The target is the lipoprotein-releasing system ATP-binding protein LolD.

Target sequence: MSDVAPPKRTKRRVAQLDAADTAARPETATAQIVARDLCKTYVMGGSAVHALQDVNLEIAAGEYVAVTGQSGSGKSTFMNLIGALDQPTSGTLTVDGADLGKLSTNALAQYRNEKIGFVFQTFNLLPRTSALDNVALPLLYAQDTGDAKARARVSLERVGLAERAAHEPSALSGGQQQRVAIARALVNAPKILLADEPTGALDSKTTEEIIALFEDLNESGITVIIVTHELDIAARAKRQITFQDGRVVEDRS

Starting binder sequence: MISISFSAFEELKYIFDIAKYKVKSYEELIRVLNKIIKLFKENEIEGVEEFEKEKQEVEEEHKKKQ

Here is the predicted structure of the unmutated complex.
Amino acid sequence: MSDVAPPKRTKRRVAQLDAADTAARPETATAQIVARDLCKTYVMGGSAVHALQDVNLEIAAGEYVAVTGQSGSGKSTFMNLIGALDQPTSGTLTVDGADLGKLSTNALAQYRNEKIGFVFQTFNLLPRTSALDNVALPLLYAQDTGDAKARARVSLERVGLAERAAHEPSALSGGQQQRVAIARALVNAPKILLADEPTGALDSKTTEEIIALFEDLNESGITVIIVTHELDIAARAKRQITFQDGRVVEDRS
Amino acid sequence: MISISFSAFEELKYIFDIAKYKVKSYEELIRVLNKIIKLFKENEIEGVEEFEKEKQEVEEEHKKKQ
Repeated sequence: MSDVAPPKRTKRRVAQLDAADTAARPETATAQIVARDLCKTYVMGGSAVHALQDVNLEIAAGEYVAVTGQSGSGKSTFMNLIGALDQPTSGTLTVDGADLGKLSTNALAQYRNEKIGFVFQTFNLLPRTSALDNVALPLLYAQDTGDAKARARVSLERVGLAERAAHEPSALSGGQQQRVAIARALVNAPKILLADEPTGALDSKTTEEIIALFEDLNESGITVIIVTHELDIAARAKRQITFQDGRVVEDRS
Repeated sequence: MISISFSAFEELKYIFDIAKYKVKSYEELIRVLNKIIKLFKENEIEGVEEFEKEKQEVEEEHKKKQ
């Protein structure tokens, strides 16, 4: 089978992927996220809070990672740095070869728009905007409005909400709102999906559905990083990284 | 400020920042800004004043080039 996809090749990856299957072998995988001596310090009212202290780790593309720890452990700070919501104080954080600490404000906005999908415990949907238009927000700058809406509709279908495209958040359950937020996070085909306590506001049945969706997304090749304090959620990940007092104290697979 | 939560304001701010990089014309940038301001007003999101200020700055820069 050549690399040329056949006509029905929206699923062309199948090709016996013999070589492609081994391309993701752990011992030859290139690290996607590289933290070296990574530190983050906040100065608040004359005192310093060392939120991250000498963090050293690598995450390969396609990993499914749970980041755990108590409140104030550094786990959310680490996620915020990867997501370019904040910048390190010292050390380096490299994603796909780009040192995030050296990017301009505009380059960070582009990085976040194109490389990162975010999912939060509070859904952060525009309350008077349809599910479709919420999902299309990362594409707002696009000239071809029809293409942007088509991409948003595909993303909604991917999370099982195609029939809810015209609904506003008030007509959606919490689980459905989180699926819309996930669809929005996916619309630019990010390489990394960052989820901060994504099931913390959901009941146990809905939690299972959302976690299964993250697992499906990871199986499709997206790197998934979930920050959670819930041990049963963390156990679903292939790797658990535990933070304590700004440091990594455990990293196991 | 130990952690920064993502919000609709920050998402739209990032979209504006990337629009400044991606769109090539003054008219297109103003159109994107108008869409963002409209979304803020329709959804009653705090902080629309910052985008109205950004729009004014874009307009002033355009006038200086003429």

All structures and binding outcomes described here were computed, not measured.

The first variant, Leu39→Gly with Glu42→Arg in the binder's second helix, was predicted to lower affinity sharply. Leu39 had rested against target Leu140, and glycine, with no side chain, kept no steady contact. Arg42 formed a backbone hydrogen bond with target Arg128, which the glutamate had only grazed. The loss of hydrophobic packing was a plausible cause, though the paired changes could not be separated. The starting binder remained the best design so far.

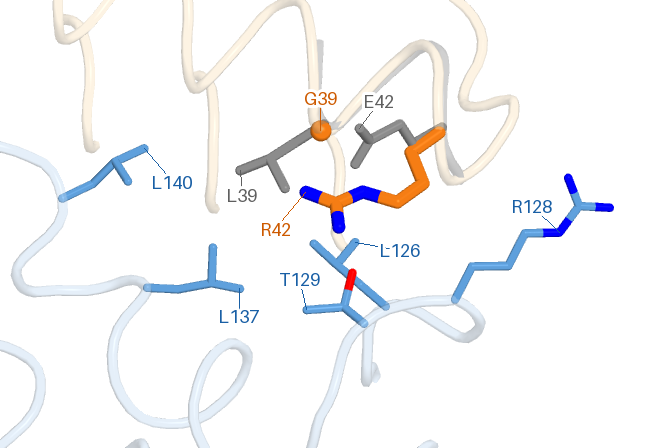
Leu39→Gly and Glu42→Arg near target Leu126, Arg128 and Leu140, with old side chains gray, new ones orange and target residues blue. Each close-up shows one of several predicted models, with close polar atoms joined by dashes; the discussion ignores those that don't recur across predictions.

Glu42→Lys, placed alone in the starting binder, left predicted binding about where it was. The lysine lay against target Arg128 and hydrogen-bonded to its backbone, but these added contacts brought no clear benefit, and the change was not kept. Since position 42 tolerated a positive charge, suspicion for the previous result fell more on Leu39→Gly.

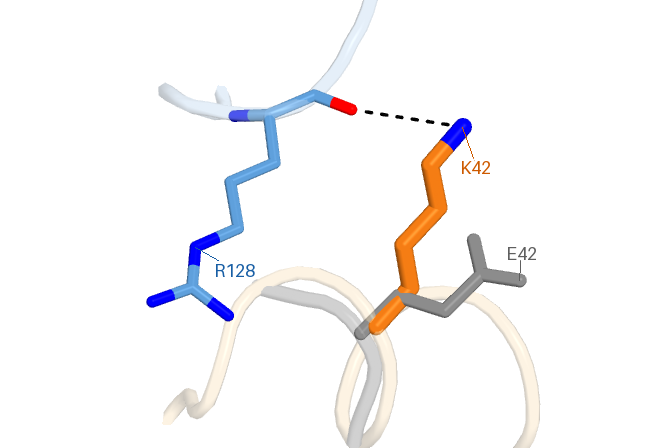
Glu42→Lys beside target Arg128.

For Asp17→Tyr in the first helix with Glu44→Pro in the loop after the second, the predicted binding outlook was negative. Tyr17 reached target Thr105 and Ala109, where the aspartate had made no lasting contact. Proline, however, gave up the salt bridge between Glu44 and target Arg128 and scarcely met that residue. Losing the charge pair may have outweighed the new packing, and neither change was kept.

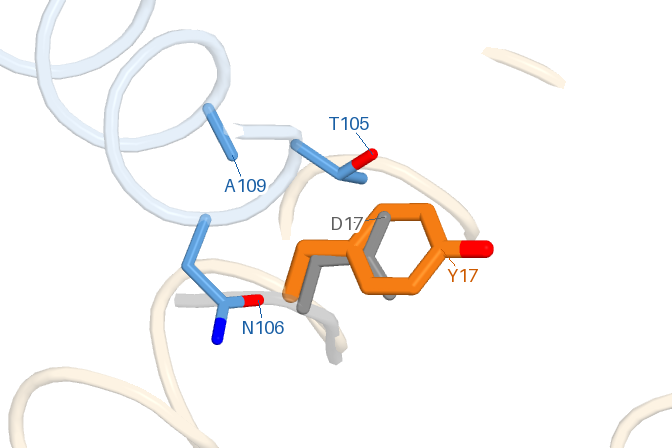
Asp17→Tyr with target Thr105, Asn106 and Ala109.

The Asn43→Tyr variant, changed at the end of the second helix, looked in the predictions like a far worse binder than the starting design. Asn43 had nestled against target Leu126, Pro127 and Arg128, hydrogen-bonding to the Arg128 backbone and to Thr129. Tyrosine still made hydrogen bonds to this loop, but it lost Leu126 and the binder shifted, pulling its Phe6 away from target Phe120 and Asn124. The loop probably suited a compact amide better than a large ring.

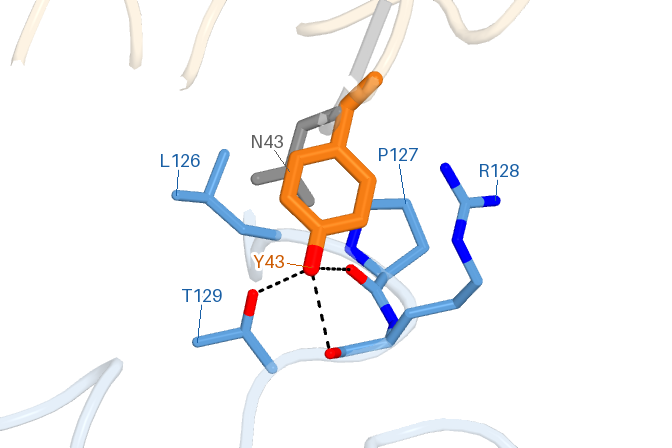
Asn43→Tyr against target Leu126, Pro127, Arg128 and Thr129.

With Leu12→Glu in the first helix and Val23→Leu in the loop following it, the starting design was expected to remain the better binder. Leu12 had lightly touched target Leu137 and Leu140, whereas glutamate only brushed Thr122. Leu23 packed more fully on target Tyr141 than valine had, but the binder moved and Phe6 again lost its hold on Phe120 and Asn124. A charge near the target's leucines may have been unwelcome, though this pair could not establish that.

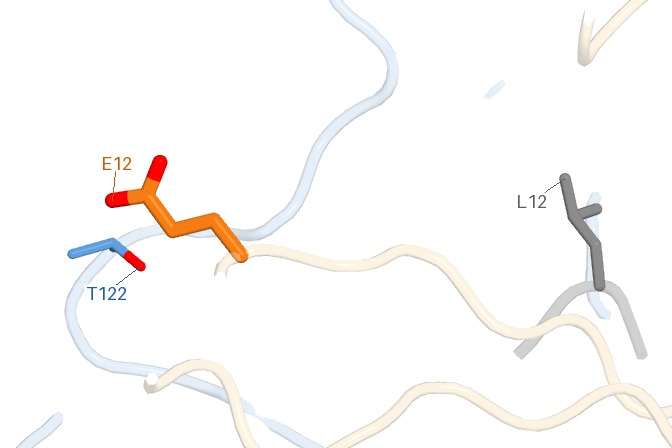
Leu12→Glu near target Thr122, with the old binder laid onto the new pose.

Ser3→His, in the binder's N-terminal loop, was predicted to preserve affinity. Serine had made only glancing contact with target Asn80, and histidine did the same with Ser76. Neither side chain seemed to contribute much at this edge of the interface, and the serine stayed.

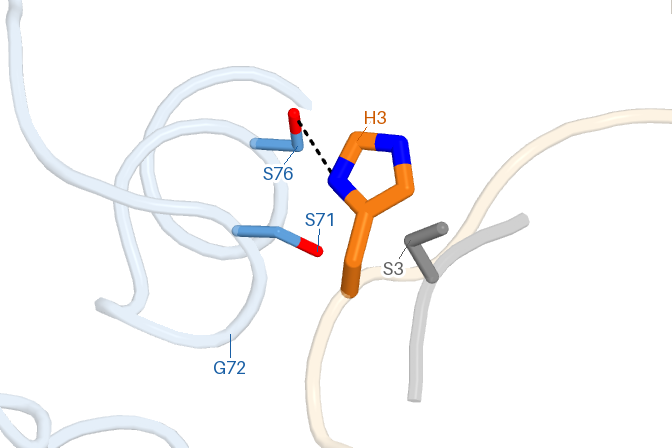
Ser3→His near target Ser71, Gly72 and Ser76, with the old binder laid onto the new pose.

Leu12→Asp, made alone in the starting binder, shifted predicted binding unfavorably. Aspartate held no steady contact with the target. The binder repositioned, gaining a salt bridge from Asp17 to target Arg112 but losing the packing of Ile15 on target Pro138 and the backbone hydrogen bond from Phe6 to target Asn124. Together with the glutamate variant, this suggested that a hydrophobic residue at position 12 helped seat the helix, even though its direct contacts were light.

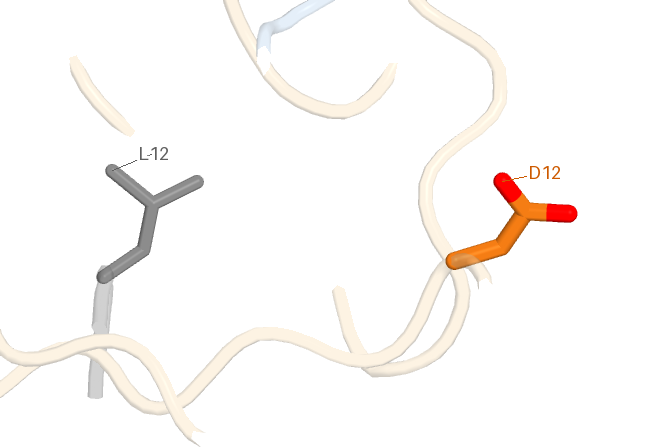
Leu12→Asp with the old binder laid onto the new pose and no target residue close enough to be drawn.

For Ile2→Phe in the N-terminal loop with Tyr21→Gly in the first helix, the predicted binding outlook was strongly positive. Ile2 had packed on target Tyr42 and Met44, while Phe2 merely skimmed Gly72. Tyr21 had lacked a stable contact, and Gly21 came just within reach of target Ala109, Gln110 and Asn113. The binder settled into a new pose in which Glu11 lay on target Phe120 and hydrogen-bonded to Thr122 and Asn124, while Phe6 let go of that region.

The contacts of the changed residues did not explain so large a gain. Removing the tyrosine ring may have let the binder's helix approach the target's more closely, but neither change was tested alone. Both were carried forward in what became the best design so far.

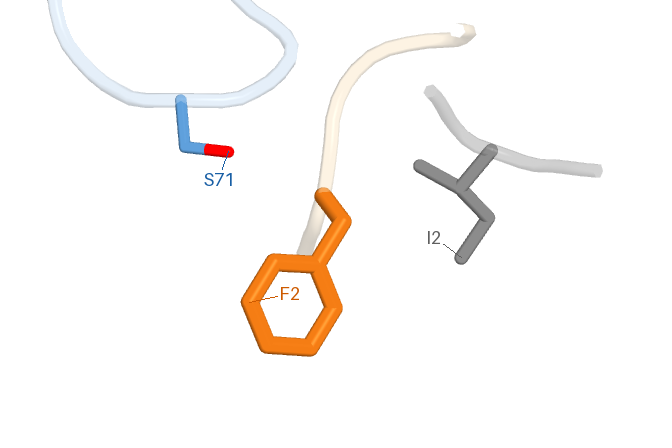
Ile2→Phe near target Ser71, with the old binder laid onto the new pose.

The Lys22→Leu variant, changed at the end of the first helix, was modelled as a better binder than the best design so far. Lys22 had formed a salt bridge with target Glu114 in the starting design, but in the new pose it only packed on Asn113 and Tyr141. Leucine kept that packing and added target Gln110. With the charge no longer paired, a compact hydrophobic side chain probably fitted better beside the tyrosine ring. The pose adjusted again, and binder Glu11 traded its hydrogen bonds for a salt bridge with target Arg184. Leu22 was kept, joining Phe2 and Gly21 in the best design so far.

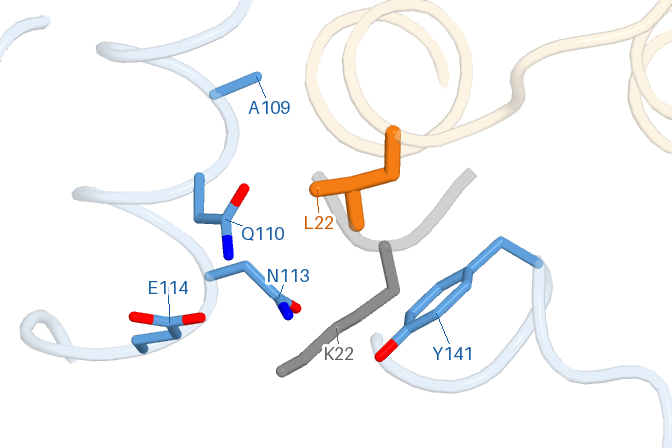
Lys22→Leu among target Gln110, Asn113, Glu114 and Tyr141.

Once Ile18→Gln was introduced into the first helix, the best design so far was expected to be the better binder by a wide margin. Glutamine lay against target Arg112 and Asn113, just as isoleucine had, so the local partners alone did not account for the drop. The binder shifted, however, and lost the packing of Ser7 on target Asn124, Glu11 on Arg184 and Ile15 on Leu140. The branched, nonpolar isoleucine may have steadied the helix in a way that flexible, polar glutamine could not.

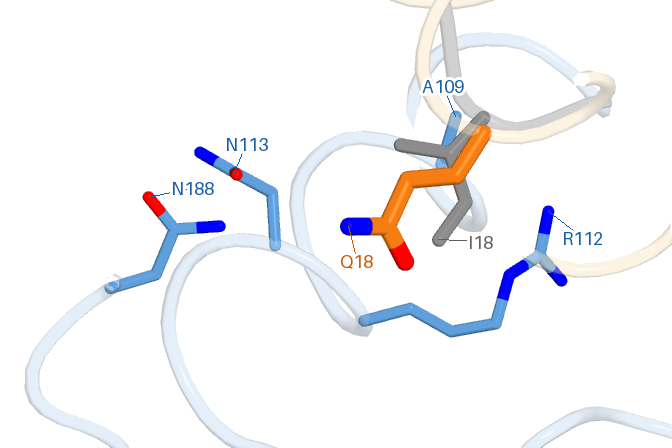
Ile18→Gln with target Ala109, Arg112, Asn113 and Asn188.

Glu28→His in the second helix, combined with Glu44→Tyr, was predicted to lower affinity. His28 hydrogen-bonded to target Gln143 and the backbone of Tyr141, where glutamate had hardly touched Gln143. Tyr44 packed on target Arg128 but could not replace the salt bridge, and binder Asn43 lost its bond to the target Thr129 backbone. As with proline at position 44, the missing negative charge was a reasonable suspect, although both replacements came with another change.

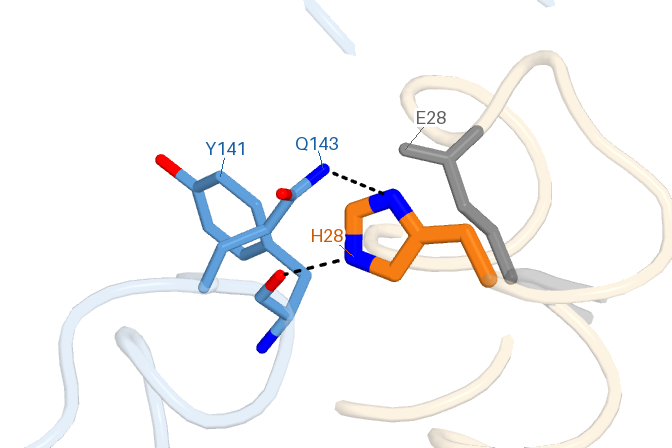
Glu28→His beside target Tyr141 and Gln143.

Leu12→Asp with Leu39→Ile, placed in the best design so far, moved predicted binding strongly in the unfavorable direction. In this design, both binder leucines packed on target Leu126. Ile39 kept that contact and added Leu140, while Asp12 lost it and only grazed Asn124. Aspartate had already been unfavorable alone, so it probably contributed again by disrupting the hydrophobic cluster. Whether isoleucine added to the cost remained unknown.

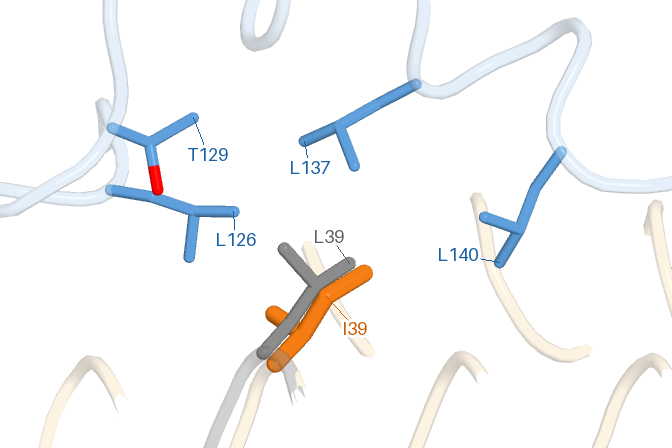
Leu39→Ile with target Leu126, Thr129, Leu137 and Leu140.

For Leu22→Trp, the predicted binding outlook was strongly negative. Tryptophan still touched target Asn113 and Tyr141, hydrogen-bonded to Asn113 and reached Glu114, but it left Gln110. The binder shifted, and its Glu11 abandoned the salt bridge with target Arg184 for its earlier partners. Taken with lysine and leucine, this suggested that position 22 favored a hydrophobic side chain of moderate size, with the indole ring too bulky to preserve the pose.

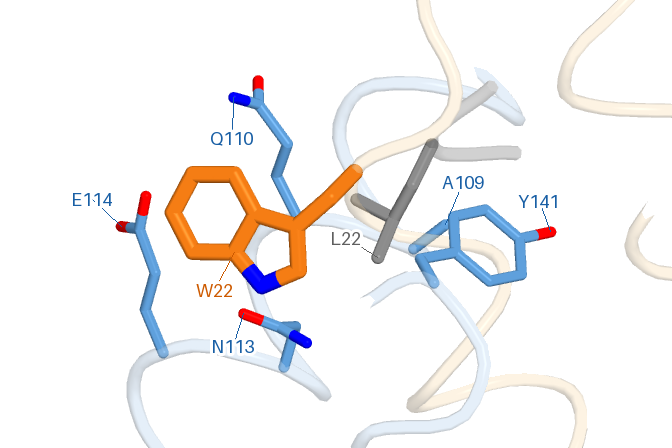
Leu22→Trp among target Gln110, Asn113, Glu114 and Tyr141.

The variant pairing Glu10→Asp with Ile18→Gln, both in the first helix, looked in the predictions like a worse binder than the best design so far. Neither acid at position 10 had a steady target contact. This time Gln18 hydrogen-bonded to target Arg112 and the backbone of Ala109, yet binder Ser7 and Glu11 again lost their packing on target Asn124 and Arg184. The setback was smaller than with glutamine alone, but the new hydrogen bonds apparently did not make up for the isoleucine.

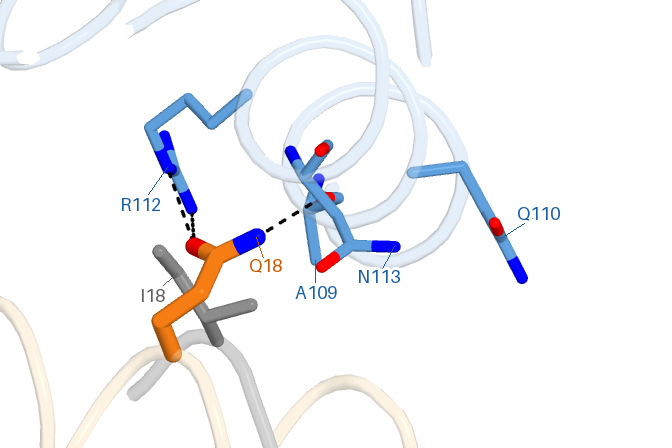
Ile18→Gln with target Ala109, Gln110, Arg112 and Asn113.

When Ser3→His was tried on the best design so far, the two were expected to be evenly matched as binders. Neither serine nor histidine held a contact with the target in this pose. That agreed with the earlier result at this position, and the change was not kept.

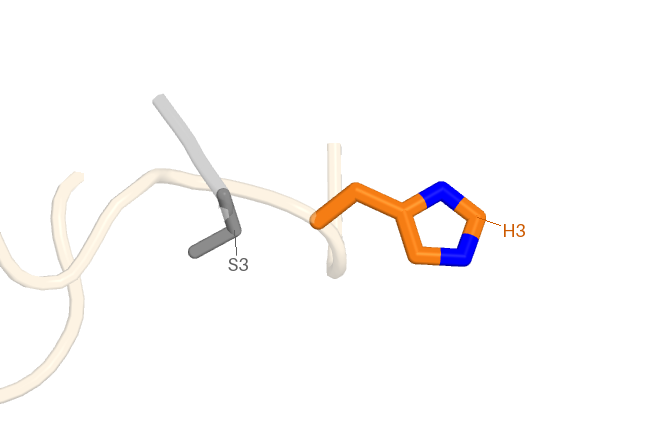
Ser3→His with the old binder laid onto the new pose and no target residue near enough to be drawn.

Glu11→Arg with Asn43→Lys was predicted to lower affinity greatly. Arg11 packed on target Phe120 and Asn124, but the salt bridge to Arg184 was gone, and a like charge would tend to repel that residue. Lys43 stayed on target Arg128 and its backbone while losing Leu126, Pro127 and Thr129, and the binder shifted. Either change could have been costly, and the result was consistent with the earlier preference for asparagine at position 43.

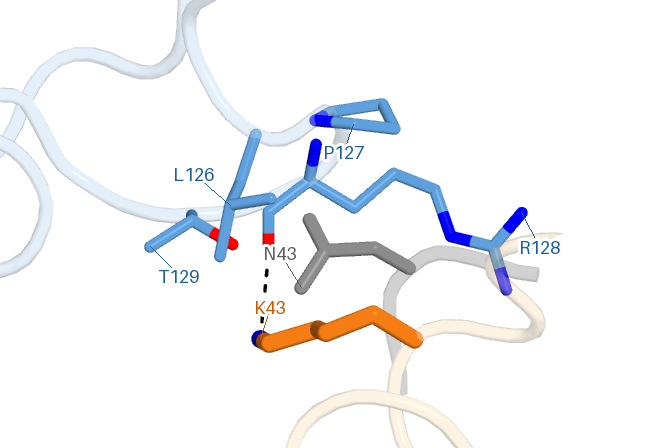
Asn43→Lys against target Leu126, Pro127, Arg128 and Thr129.

Glu11→Tyr, placed alone in the best design so far, left predicted binding essentially unchanged. Tyrosine exchanged the salt bridge for a hydrogen bond to target Arg184 and packed on Phe120, Leu137 and Arg184 itself. A negative charge was therefore not essential here, perhaps because aromatic packing and a polar hydroxyl compensated for it. With no clear gain, Glu11 stayed.

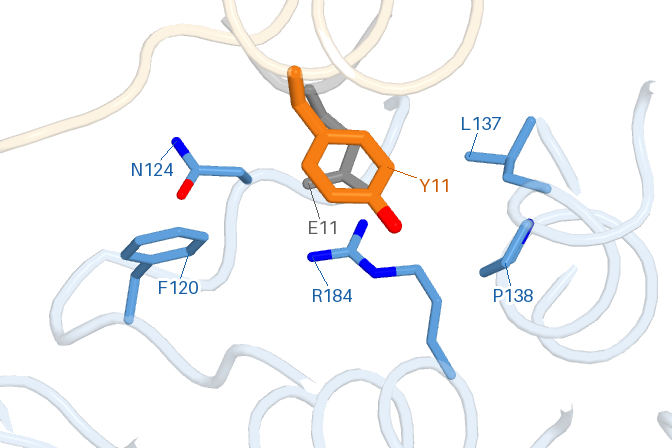
Glu11→Tyr with target Phe120, Asn124, Leu137, Pro138 and Arg184.

For Ile4→Ser with Ser7→Thr, near the start of the first helix, the predicted binding outlook was neutral. Position 4 had no steady target contact before or after, and Thr7 rested on target Asn124 as serine had. This end of the helix seemed tolerant of such changes, and neither was adopted.

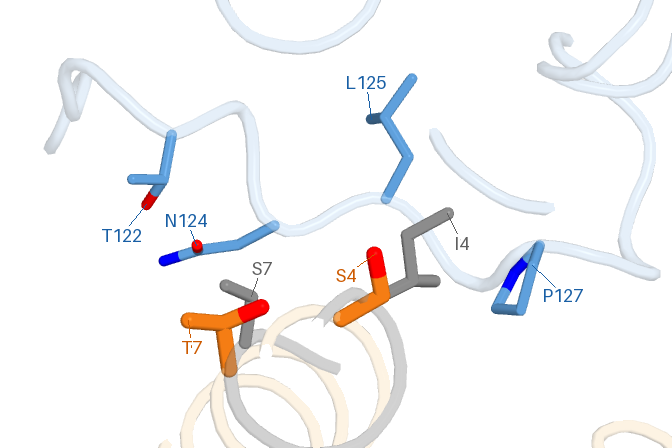
Ser7→Thr and Ile4→Ser with target Thr122, Asn124, Leu125 and Pro127.

The best design overall carried Ile2→Phe, Tyr21→Gly and Lys22→Leu. It was predicted to bind far better than the starting design, and its interface was modelled with confidence.

Final binder sequence: MFSISFSAFEELKYIFDIAKGLVKSYEELIRVLNKIIKLFKENEIEGVEEFEKEKQEVEEEHKKKQ

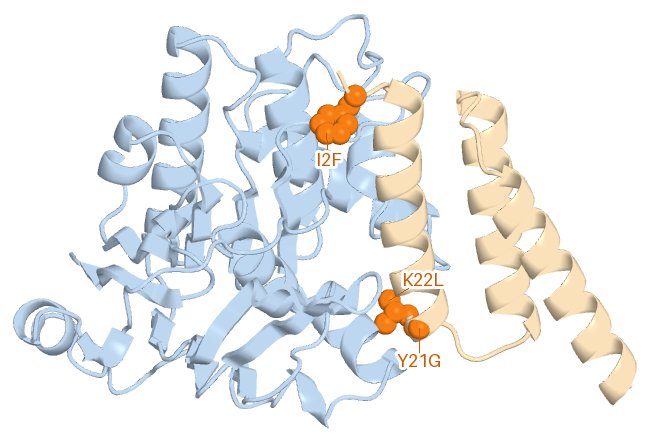
The whole final complex, with the target pale blue, the binder pale orange and the side chains that differ from the start shown as orange spheres.

The predictions favored a binder that covered the target's hydrophobic surface with medium-sized nonpolar side chains. Binder Leu12 and Leu39 met target Leu126, Ile15 lay across Leu137, Pro138 and Leu140, and Val32 and Ile36 covered Tyr141 and Leu140. Binder Tyr14 rested on target Leu85 and Phe118, although positions 14, 15, 32 and 36 were never varied. Along the target helix bearing Gln110, Arg112 and Asn113, the preferred binder residues were isoleucine at 18 and leucine at 22, with glycine at 21 favored only as tested alongside Phe2.

Around that core, the predictions favored well-matched polar partners: a compact asparagine at binder position 43 for the target loop from Leu126 to Thr129, probably an acid at 44 for Arg128, and glutamate or tyrosine at 11 for Arg184. Binder positions 3, 4, 7 and 42 tolerated the histidine, serine, threonine and lysine tried there, respectively. The predictions argued against acids at 12, glutamine at 18, and large rings at 22 or 43, and less certainly against glycine at 39, arginine at 11 or lysine at 43. Extra hydrogen bonds alone were a poor guide to predicted affinity, which seemed to depend more on side chains that kept both helices well seated.